Substitutions in a minibinder against a Roadblock/LAMTOR2 domain-containing protein

The target was a Roadblock/LAMTOR2 domain-containing protein from Peronosporaceae.

Target sequence, possibly a single domain of the protein: MTESSYDGVCFFTLSGRVEYRNGCFCASSSSDSLDVDPLQFLALFDQLTRQAIQKERHIESMTPALRFGSNVFHVVSATFSSICAVTNGKTHGLVVEKLPFGVLVVAFSAPLRLETVFSRLEDACAAHRY

Starting minibinder sequence: MKTIKEQIEEAEDEIDKALIYIKIYLKLKNPKLKKKILKMFKKAKTSKDLDDALYYMWENYRKEEEQ

The two are predicted to dock like this:
Amino acid sequence: MTESSYDGVCFFTLSGRVEYRNGCFCASSSSDSLDVDPLQFLALFDQLTRQAIQKERHIESMTPALRFGSNVFHVVSATFSSICAVTNGKTHGLVVEKLPFGVLVVAFSAPLRLETVFSRLEDACAAHRY
Amino acid sequence: MKTIKEQIEEAEDEIDKALIYIKIYLKLKNPKLKKKILKMFKKAKTSKDLDDALYYMWENYRKEEEQ
Repeated sequence: MTESSYDGVCFFTLSGRVEYRNGCFCASSSSDSLDVDPLQFLALFDQLTRQAIQKERHIESMTPALRFGSNVFHVVSATFSSICAVTNGKTHGLVVEKLPFGVLVVAFSAPLRLETVFSRLEDACAAHRY
Repeated sequence: MKTIKEQIEEAEDEIDKALIYIKIYLKLKNPKLKKKILKMFKKAKTSKDLDDALYYMWENYRKEEEQ
């Protein structure tokens, strides 16, 4: 693995403290445009958990948007433990995984596909759990 | 069963490297070291930069464990 496949990776604790970031999540020296907002993700996961008890929690492409500076990601899939989102035109994507000790965010661009990145993230998380 | 050193060498992508980082970083005790390591990862631009930062973190973790 000699080439970078992802735009960036970020991890924050359940208390919202960012403990790891690279790539696009570190390009905020002049602005916070791609800086992760842990509160957005934590609030959404909390909402999804509550909704899982009530009804179908399937989120369609027309529903909540996640703002990261000037970027708007439209959520196309969400569960209590995972969120997948893409920009208009599907040029950029996010895959987010809620772990027992924090939240991992992976940003990527075309030609990488959402399902490929999500599957890879699931496999990696399973392999590395402690 | 793979050692941490083997995991770093065999990491497939940045996801693997981030997960290895998280496993070690959360166990580190020295706040000045943790701050330095975080800065190294923020400055990393290539896969080699990430590997160098991971090896630095792992070596210092080993030293903490041996004390």

All structures and binding effects described here were predicted by computation, and none was measured experimentally.

1. Lys42Glu+Asp49Glu was predicted to bind more tightly than the starting design and became the parent. In binder helix 3, Lys42 had rested against target Arg21, placing like charges together. Glu42 instead formed a salt bridge with that arginine and also touched target Cys26. Position 49, in helix 4, had no consistent target contact before or after, so the charge reversal was the likelier cause.

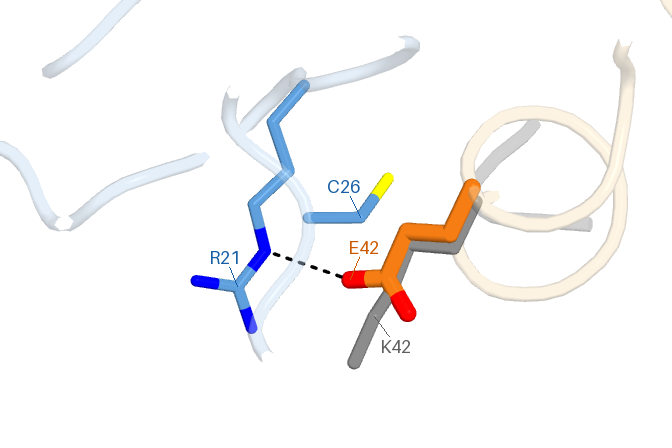
Lys42Glu beside target Arg21 and Cys26, with the old side chain in gray, the new one in orange and target residues in blue. The close-ups each come from a single predicted structure, whose polar contacts are dashed; a bond that most other predictions lack is treated as absent in the text.

2. Asp13Leu made predicted binding much weaker and was discarded. Asp13, in the binder loop before helix 2, had lain against target Tyr6, hydrogen-bonded to it and formed a salt bridge with target Arg120. The mutant could not be placed reliably on the target. Leucine is similar in shape but lacks the carboxylate, which suggested that these polar interactions anchored the loop.

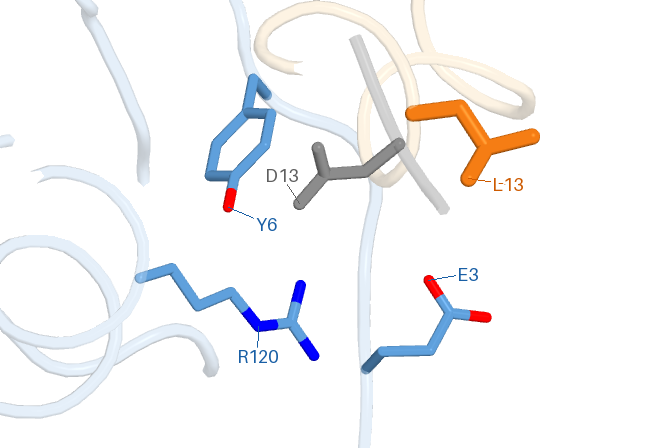
Asp13Leu with target Glu3, Tyr6 and Arg120.

3. Asp16Pro+Glu42Asp was predicted to bind more weakly, and the parent was kept. Asp16, early in binder helix 2, had formed a salt bridge with target Arg120 and a hydrogen bond with target His128. Proline could supply neither and might have distorted the helix, while the shorter Asp42 might have reached target Arg21 less easily. With no dependable model of the complex, both explanations remained conjecture.

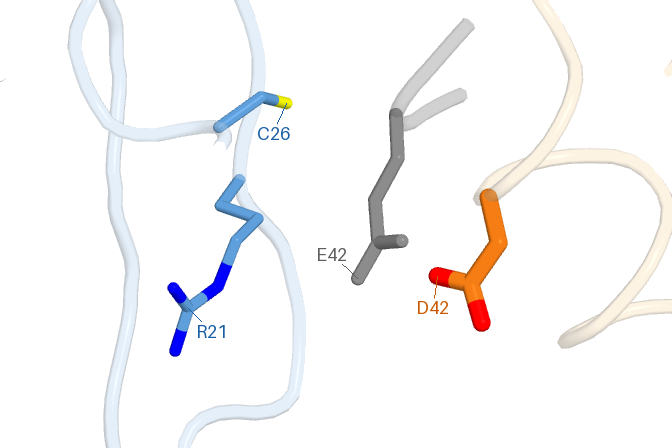
Glu42Asp with target Arg21 and Cys26.

4. For Glu12Asp+Phe41Leu, predicted binding was weaker, and the mutant was set aside. Shortening the binder loop residue Glu12 removed its salt bridge with target Arg120 and left it only grazing target Met1. In helix 3, Leu41 still met target Tyr20, as the phenylalanine had. Binder Asp16 and Ile20 also lost their contacts with target His128. The missing salt bridge was a plausible cause, although neither substitution was tested alone.

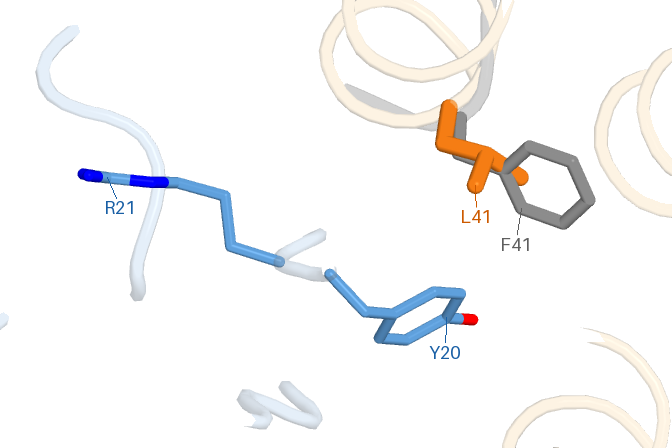
Phe41Leu with target Tyr20 and Arg21.

5. Glu14Asp left predicted binding essentially unchanged and was not adopted. At the start of binder helix 2, the shorter acid exchanged contact with target Tyr6 for a hydrogen bond to target Ser4, apparently an even trade.

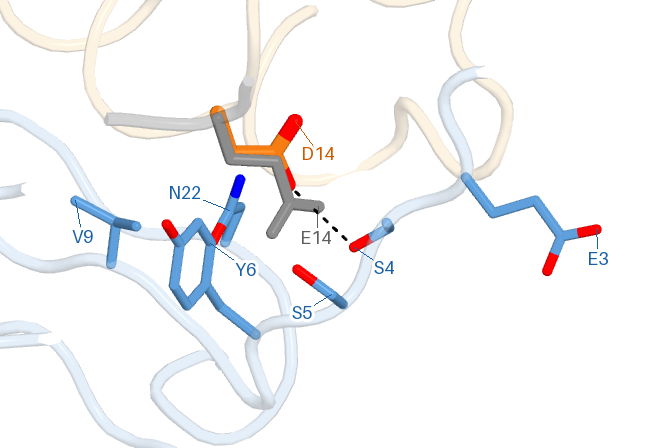
Glu14Asp among target residues including Ser4, Tyr6, Val9 and Asn22.

6. Ile22Val+Leu26Arg gave stronger predicted binding, and both helix 2 substitutions were carried forward. Binder Ile22 had touched target Phe11 and Phe101, whereas the smaller valine reached only Phe11. Binder Arg26 took up contact with Phe101, at a position where leucine had made no lasting contact. Arginine can lie along an aromatic ring, so the pair may have covered this patch better, but their contributions were not separated.

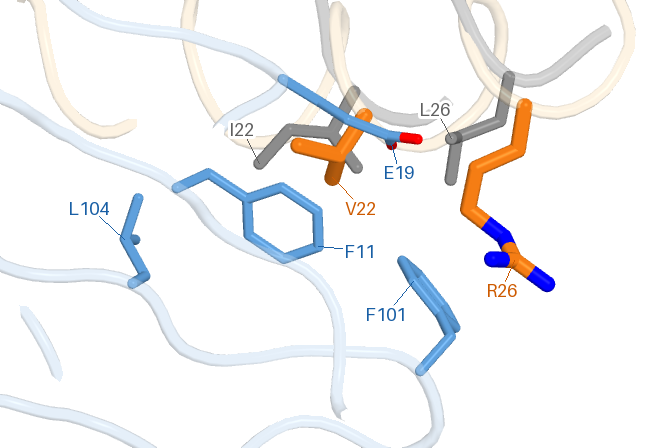
Ile22Val+Leu26Arg with target Phe11, Glu19, Phe101 and Leu104.

7. The mutant Glu14Ala+Glu42Trp+Ser47His was predicted to bind more weakly and was dropped. Binder Trp42 still lay against target Arg21, but gave up the salt bridge and the contact with target Cys26. Position 14 only skimmed the target with either side chain, and His47, in helix 4, gained contact with target Glu3 and Ser4. Losing the charge at position 42 probably outweighed that gain.

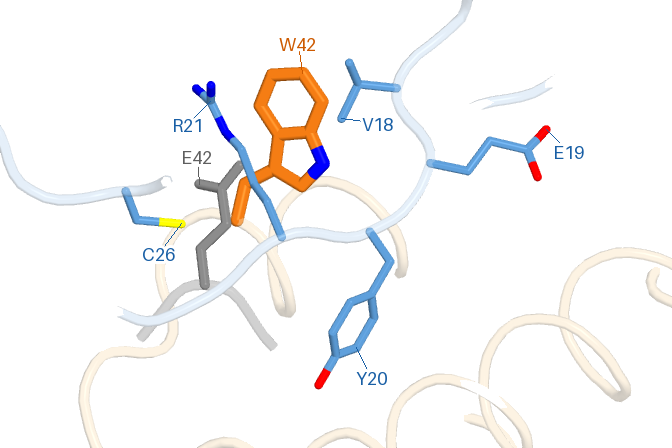
Glu42Trp with target Val18, Glu19, Tyr20, Arg21 and Cys26.

8. With Glu10Asp+Glu12Pro+Asp16Leu+Arg26Lys, predicted binding was far weaker, so the parent stood. No credible bound arrangement emerged. In the parent, binder Glu12 and Asp16 had both paired with target Arg120, Arg26 had touched target Phe101, and Glu10, in helix 1, had made no regular contact. Removing acidic partners of Arg120 was a reasonable explanation, though proline might also have reshaped the loop.

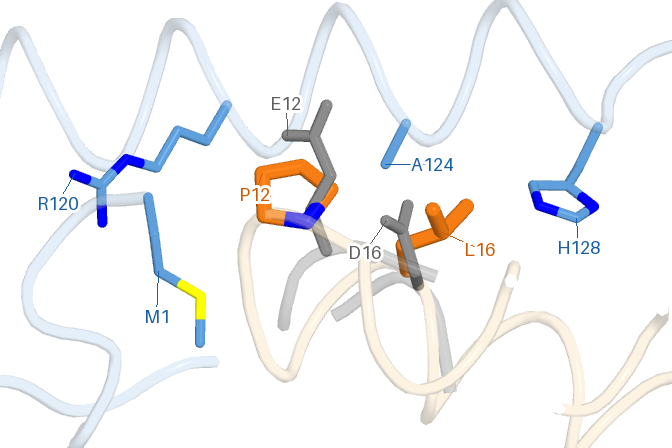
Glu12Pro+Asp16Leu with target Met1, Arg120, Ala124 and His128.

9. Leu38Gln was predicted to bind more tightly and became the parent. In binder helix 3, leucine had simply leaned on target Glu19, whereas the glutamine amide hydrogen-bonded to that residue's backbone. The backbones of binder Phe41 and Ala44 also gained hydrogen bonds to target Asn22, and binder Ile15 reached target Ala124. A polar side chain seemed to suit the exposed backbone of this target strand and may have seated the helix better.

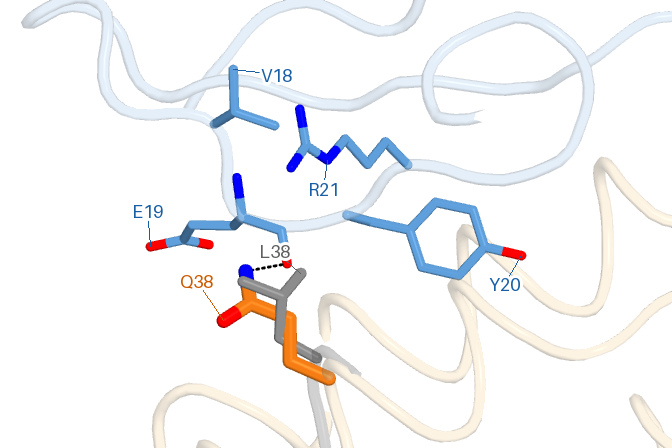
Leu38Gln with target Val18, Glu19, Tyr20 and Arg21.

10. Glu42Lys weakened predicted binding, and glutamate was retained. The restored lysine touched target Cys26 but no longer engaged target Arg21, and the hydrogen bonds newly made by binder Gln38 and Phe41 disappeared. This single substitution supported the inference from the first mutant that a negative charge suited the position facing Arg21.

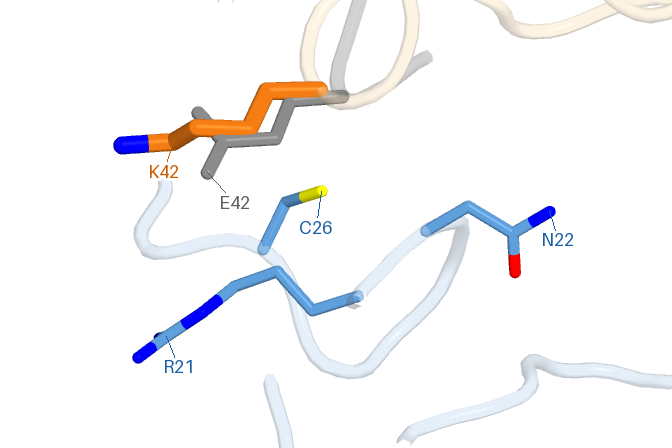
Glu42Lys with target Arg21, Asn22 and Cys26.

11. Phe41Ile was predicted to bind more weakly and was not kept. Binder Ile41 touched target Glu19 as well as Tyr20, and its backbone hydrogen bond moved from target Asn22 to Arg21. Other contacts appeared, but binder Tyr21 lost its hold on target Glu19, and binder Ile15 left target Ala124. The β-branched side chain may have shifted the binder into a less favorable position.

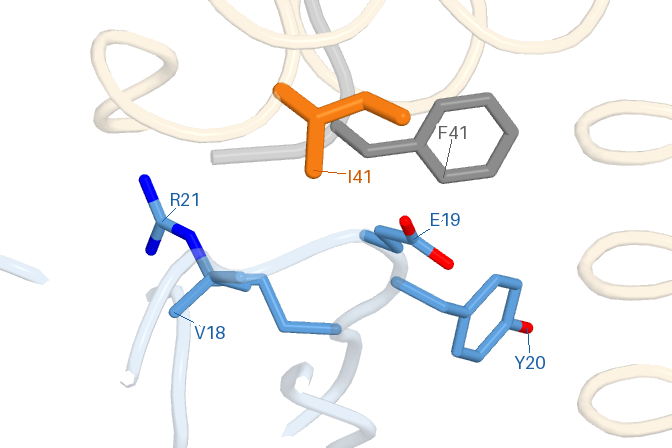
Phe41Ile with target Val18, Glu19, Tyr20 and Arg21, the old binder superimposed on the new pose.

12. Lys23Tyr+Phe41Ala+Ser47Leu strengthened predicted binding, and this mutant replaced the parent. Binder Ala41 preserved both the contact with target Tyr20 and the backbone hydrogen bond to target Asn22, so neither required a ring. Leu47 settled against target Glu3, and binder Glu14 gained contacts with Tyr20 and Asn22, including a hydrogen bond to the tyrosine. In helix 2, Tyr23 only brushed target Tyr130, and the hydrogen bonds from positions 23 and 16 to target His128 were lost. Alanine may have made room around Tyr20, but no substitution could be credited individually.

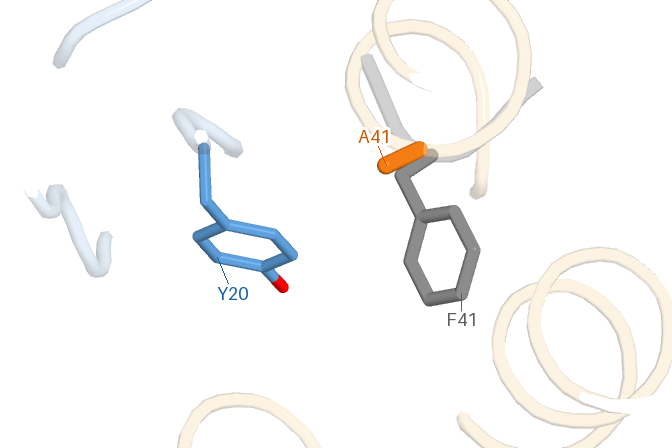
Phe41Ala with target Tyr20.

13. Asp13Leu+Tyr21Met+Tyr25Asn was predicted to bind much more weakly and was rejected. Its position on the target was unresolved. In the parent, both helix 2 tyrosines had rested on target Glu19, and Tyr21 had also bonded to its backbone and touched target Tyr20. Asp13Leu alone had caused a large predicted loss earlier, so little could be concluded about the tyrosines.

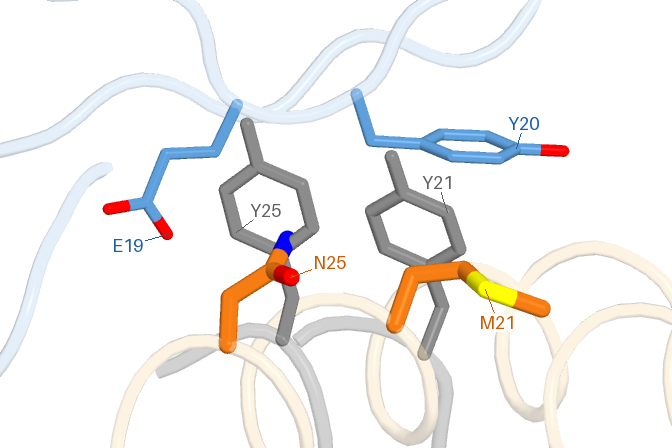
Tyr21Met+Tyr25Asn with target Glu19 and Tyr20.

14. For Ile15Leu+Tyr21Ile+Arg26Tyr+Glu42Gln, predicted binding was far weaker, and the parent remained. The calculation yielded no trustworthy complex. Ile15, in binder helix 2, had nestled among target Tyr6, Val106 and Leu121, where leucine's different branching might have fitted poorly. The mutant also removed the charge facing target Arg21 and changed the side chains meeting target Glu19, Tyr20 and Phe101, so the cause could not be assigned.

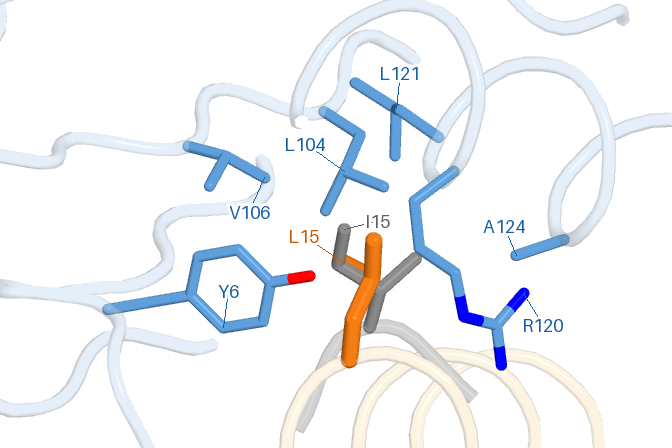
Ile15Leu among target residues including Tyr6, Val106 and Leu121.

15. Lys5Arg+Leu19Phe+Tyr21Phe+Ala53Ile was predicted to bind more tightly, and all four substitutions were carried forward. In binder helix 2, Phe19 kept leucine's contacts with target Leu104, Ala124, Cys125 and His128, lost Tyr130, and extended to Leu99 and Phe101. Binder Phe21 stayed against target Tyr20 but, lacking the hydroxyl, released target Glu19. Binder Arg26 now formed a salt bridge with that glutamate and a hydrogen bond to the Phe101 backbone. Positions 5 and 53, in helices 1 and 4, made no persistent target contact. Fuller occupation of the largely hydrophobic patch and the new charge pair were both plausible contributors.

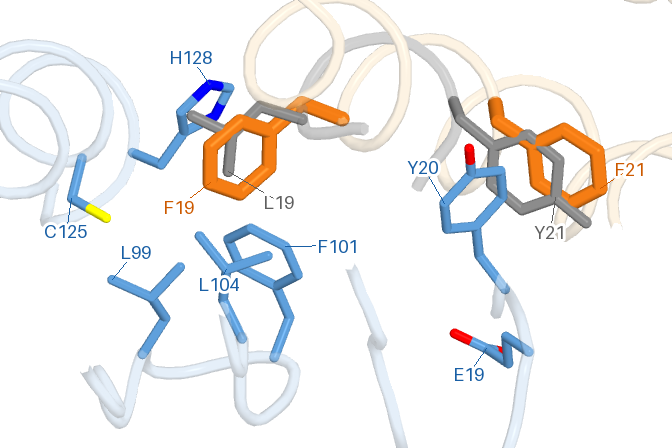
Leu19Phe+Tyr21Phe among target residues including Glu19, Tyr20, Leu99, Phe101 and Leu104.

16. Glu14Val+Ala41Gln+Ala44Thr+Leu47Val gave weaker predicted binding and was discarded. Binder Val14 touched target Tyr6 but could not replace glutamate's hydrogen bonds to target Ser4 and Tyr20. Gln41 stayed on Tyr20 and bonded to the backbone of target Arg21, but both it and the loop residue Thr44 lacked the earlier backbone bonds to target Asn22. Val47 lost leucine's contacts with target Thr2 and Glu3. The decline may have reflected these losses together.

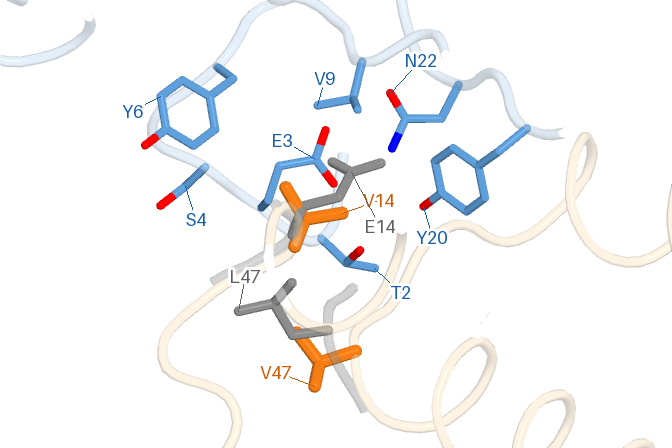
Glu14Val+Leu47Val among target residues including Thr2, Glu3, Ser4, Tyr6 and Tyr20.

17. Glu14Asn+Asp16Glu was predicted to bind about as tightly as the parent, which was retained. Binder Asn14 remained against target Val9 and hydrogen-bonded to target Tyr20 and Asn22, while Glu16 preserved the salt bridge with target Arg120. Binder Glu12 lost its own bridge to that arginine, and Ala41 and Ala44 lost their backbone bonds to Asn22. Gains and losses appeared to balance.

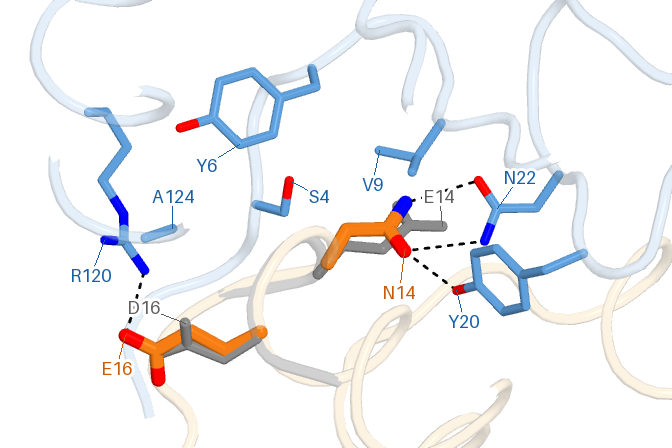
Glu14Asn+Asp16Glu among target residues including Val9, Tyr20, Asn22 and Arg120.

18. With Phe21Tyr+Val22Leu, predicted binding was weaker, and the mutant was not adopted. Binder Tyr21 regained its hydrogen bond to the backbone of target Glu19, and Leu22 touched target Phe11 as valine had. Farther away, binder Glu12 lost its salt bridge with target Arg120, and binder Asp13 no longer lay against target Tyr6. The added bulk may have displaced helix 2, but the contacts at the substituted positions did not explain the result.

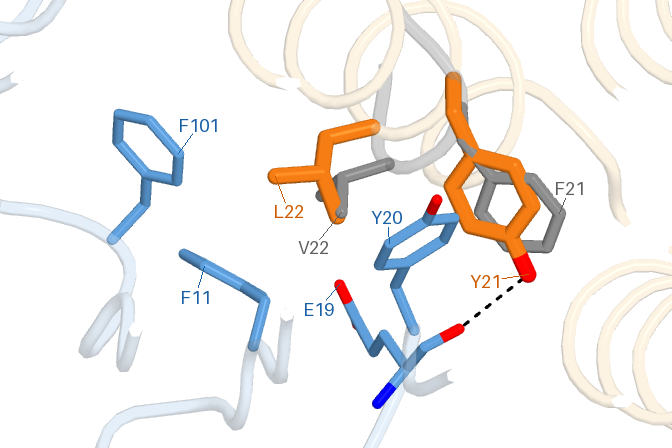
Phe21Tyr+Val22Leu with target Phe11, Glu19, Tyr20 and Phe101.

The best design overall was mutant 15, which was predicted to bind much more tightly than the starting design and had a confidently modelled interface. Relative to the start, it carried Lys5Arg+Leu19Phe+Tyr21Phe+Ile22Val+Lys23Tyr+Leu26Arg+Leu38Gln+Phe41Ala+Lys42Glu+Ser47Leu+Asp49Glu+Ala53Ile.

Final minibinder sequence: MKTIREQIEEAEDEIDKAFIFVYIYRKLKNPKLKKKIQKMAEKAKTLKELDDILYYMWENYRKEEEQ

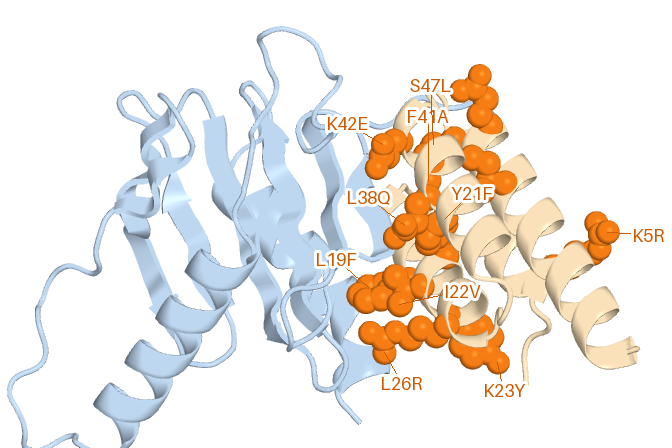
The whole final complex, with the target in pale blue, the binder in pale orange and side chains that differ from the start as orange spheres.

Taken together, the predictions favored a hydrophobic face on binder helix 2, bordered by charged and polar residues matched to the target. On that face, Ile15 met target Tyr6, Val106 and Leu121, and the aromatic Phe19 occupied the patch around target Leu99, Phe101 and Leu104. Binder Ala18 and Phe21 lay against target Tyr20, and the compact Val22 against target Phe11. At one end, acidic side chains at binder positions 12, 13 and 16 surrounded target Arg120, while position 14 accepted glutamate, aspartate or asparagine. At the other, binder Tyr25 and Arg26 met target Glu19, with the arginine also reaching Phe101.

On helix 3, the predictions favored a glutamine at position 38 to bond with the target backbone and a glutamate at position 42 to pair with target Arg21. Binder Ala41 and Ala44 offered their backbones to target Asn22, and Leu47 in helix 4 met the target's amino terminus. The preferences for Asp13, Gln38 and Glu42 were the best supported, because single substitutions isolated them, whereas those for Phe19, Phe21, Val22, Arg26, Ala41 and Leu47 rested on combined changes. The predictions argued most directly against leucine at binder position 13, lysine at 42 and isoleucine at 41. Less directly, they disfavored removing the other acids around Arg120, placing proline at positions 12 or 16, and giving up the hydrogen bonds of position 14 for a nonpolar side chain.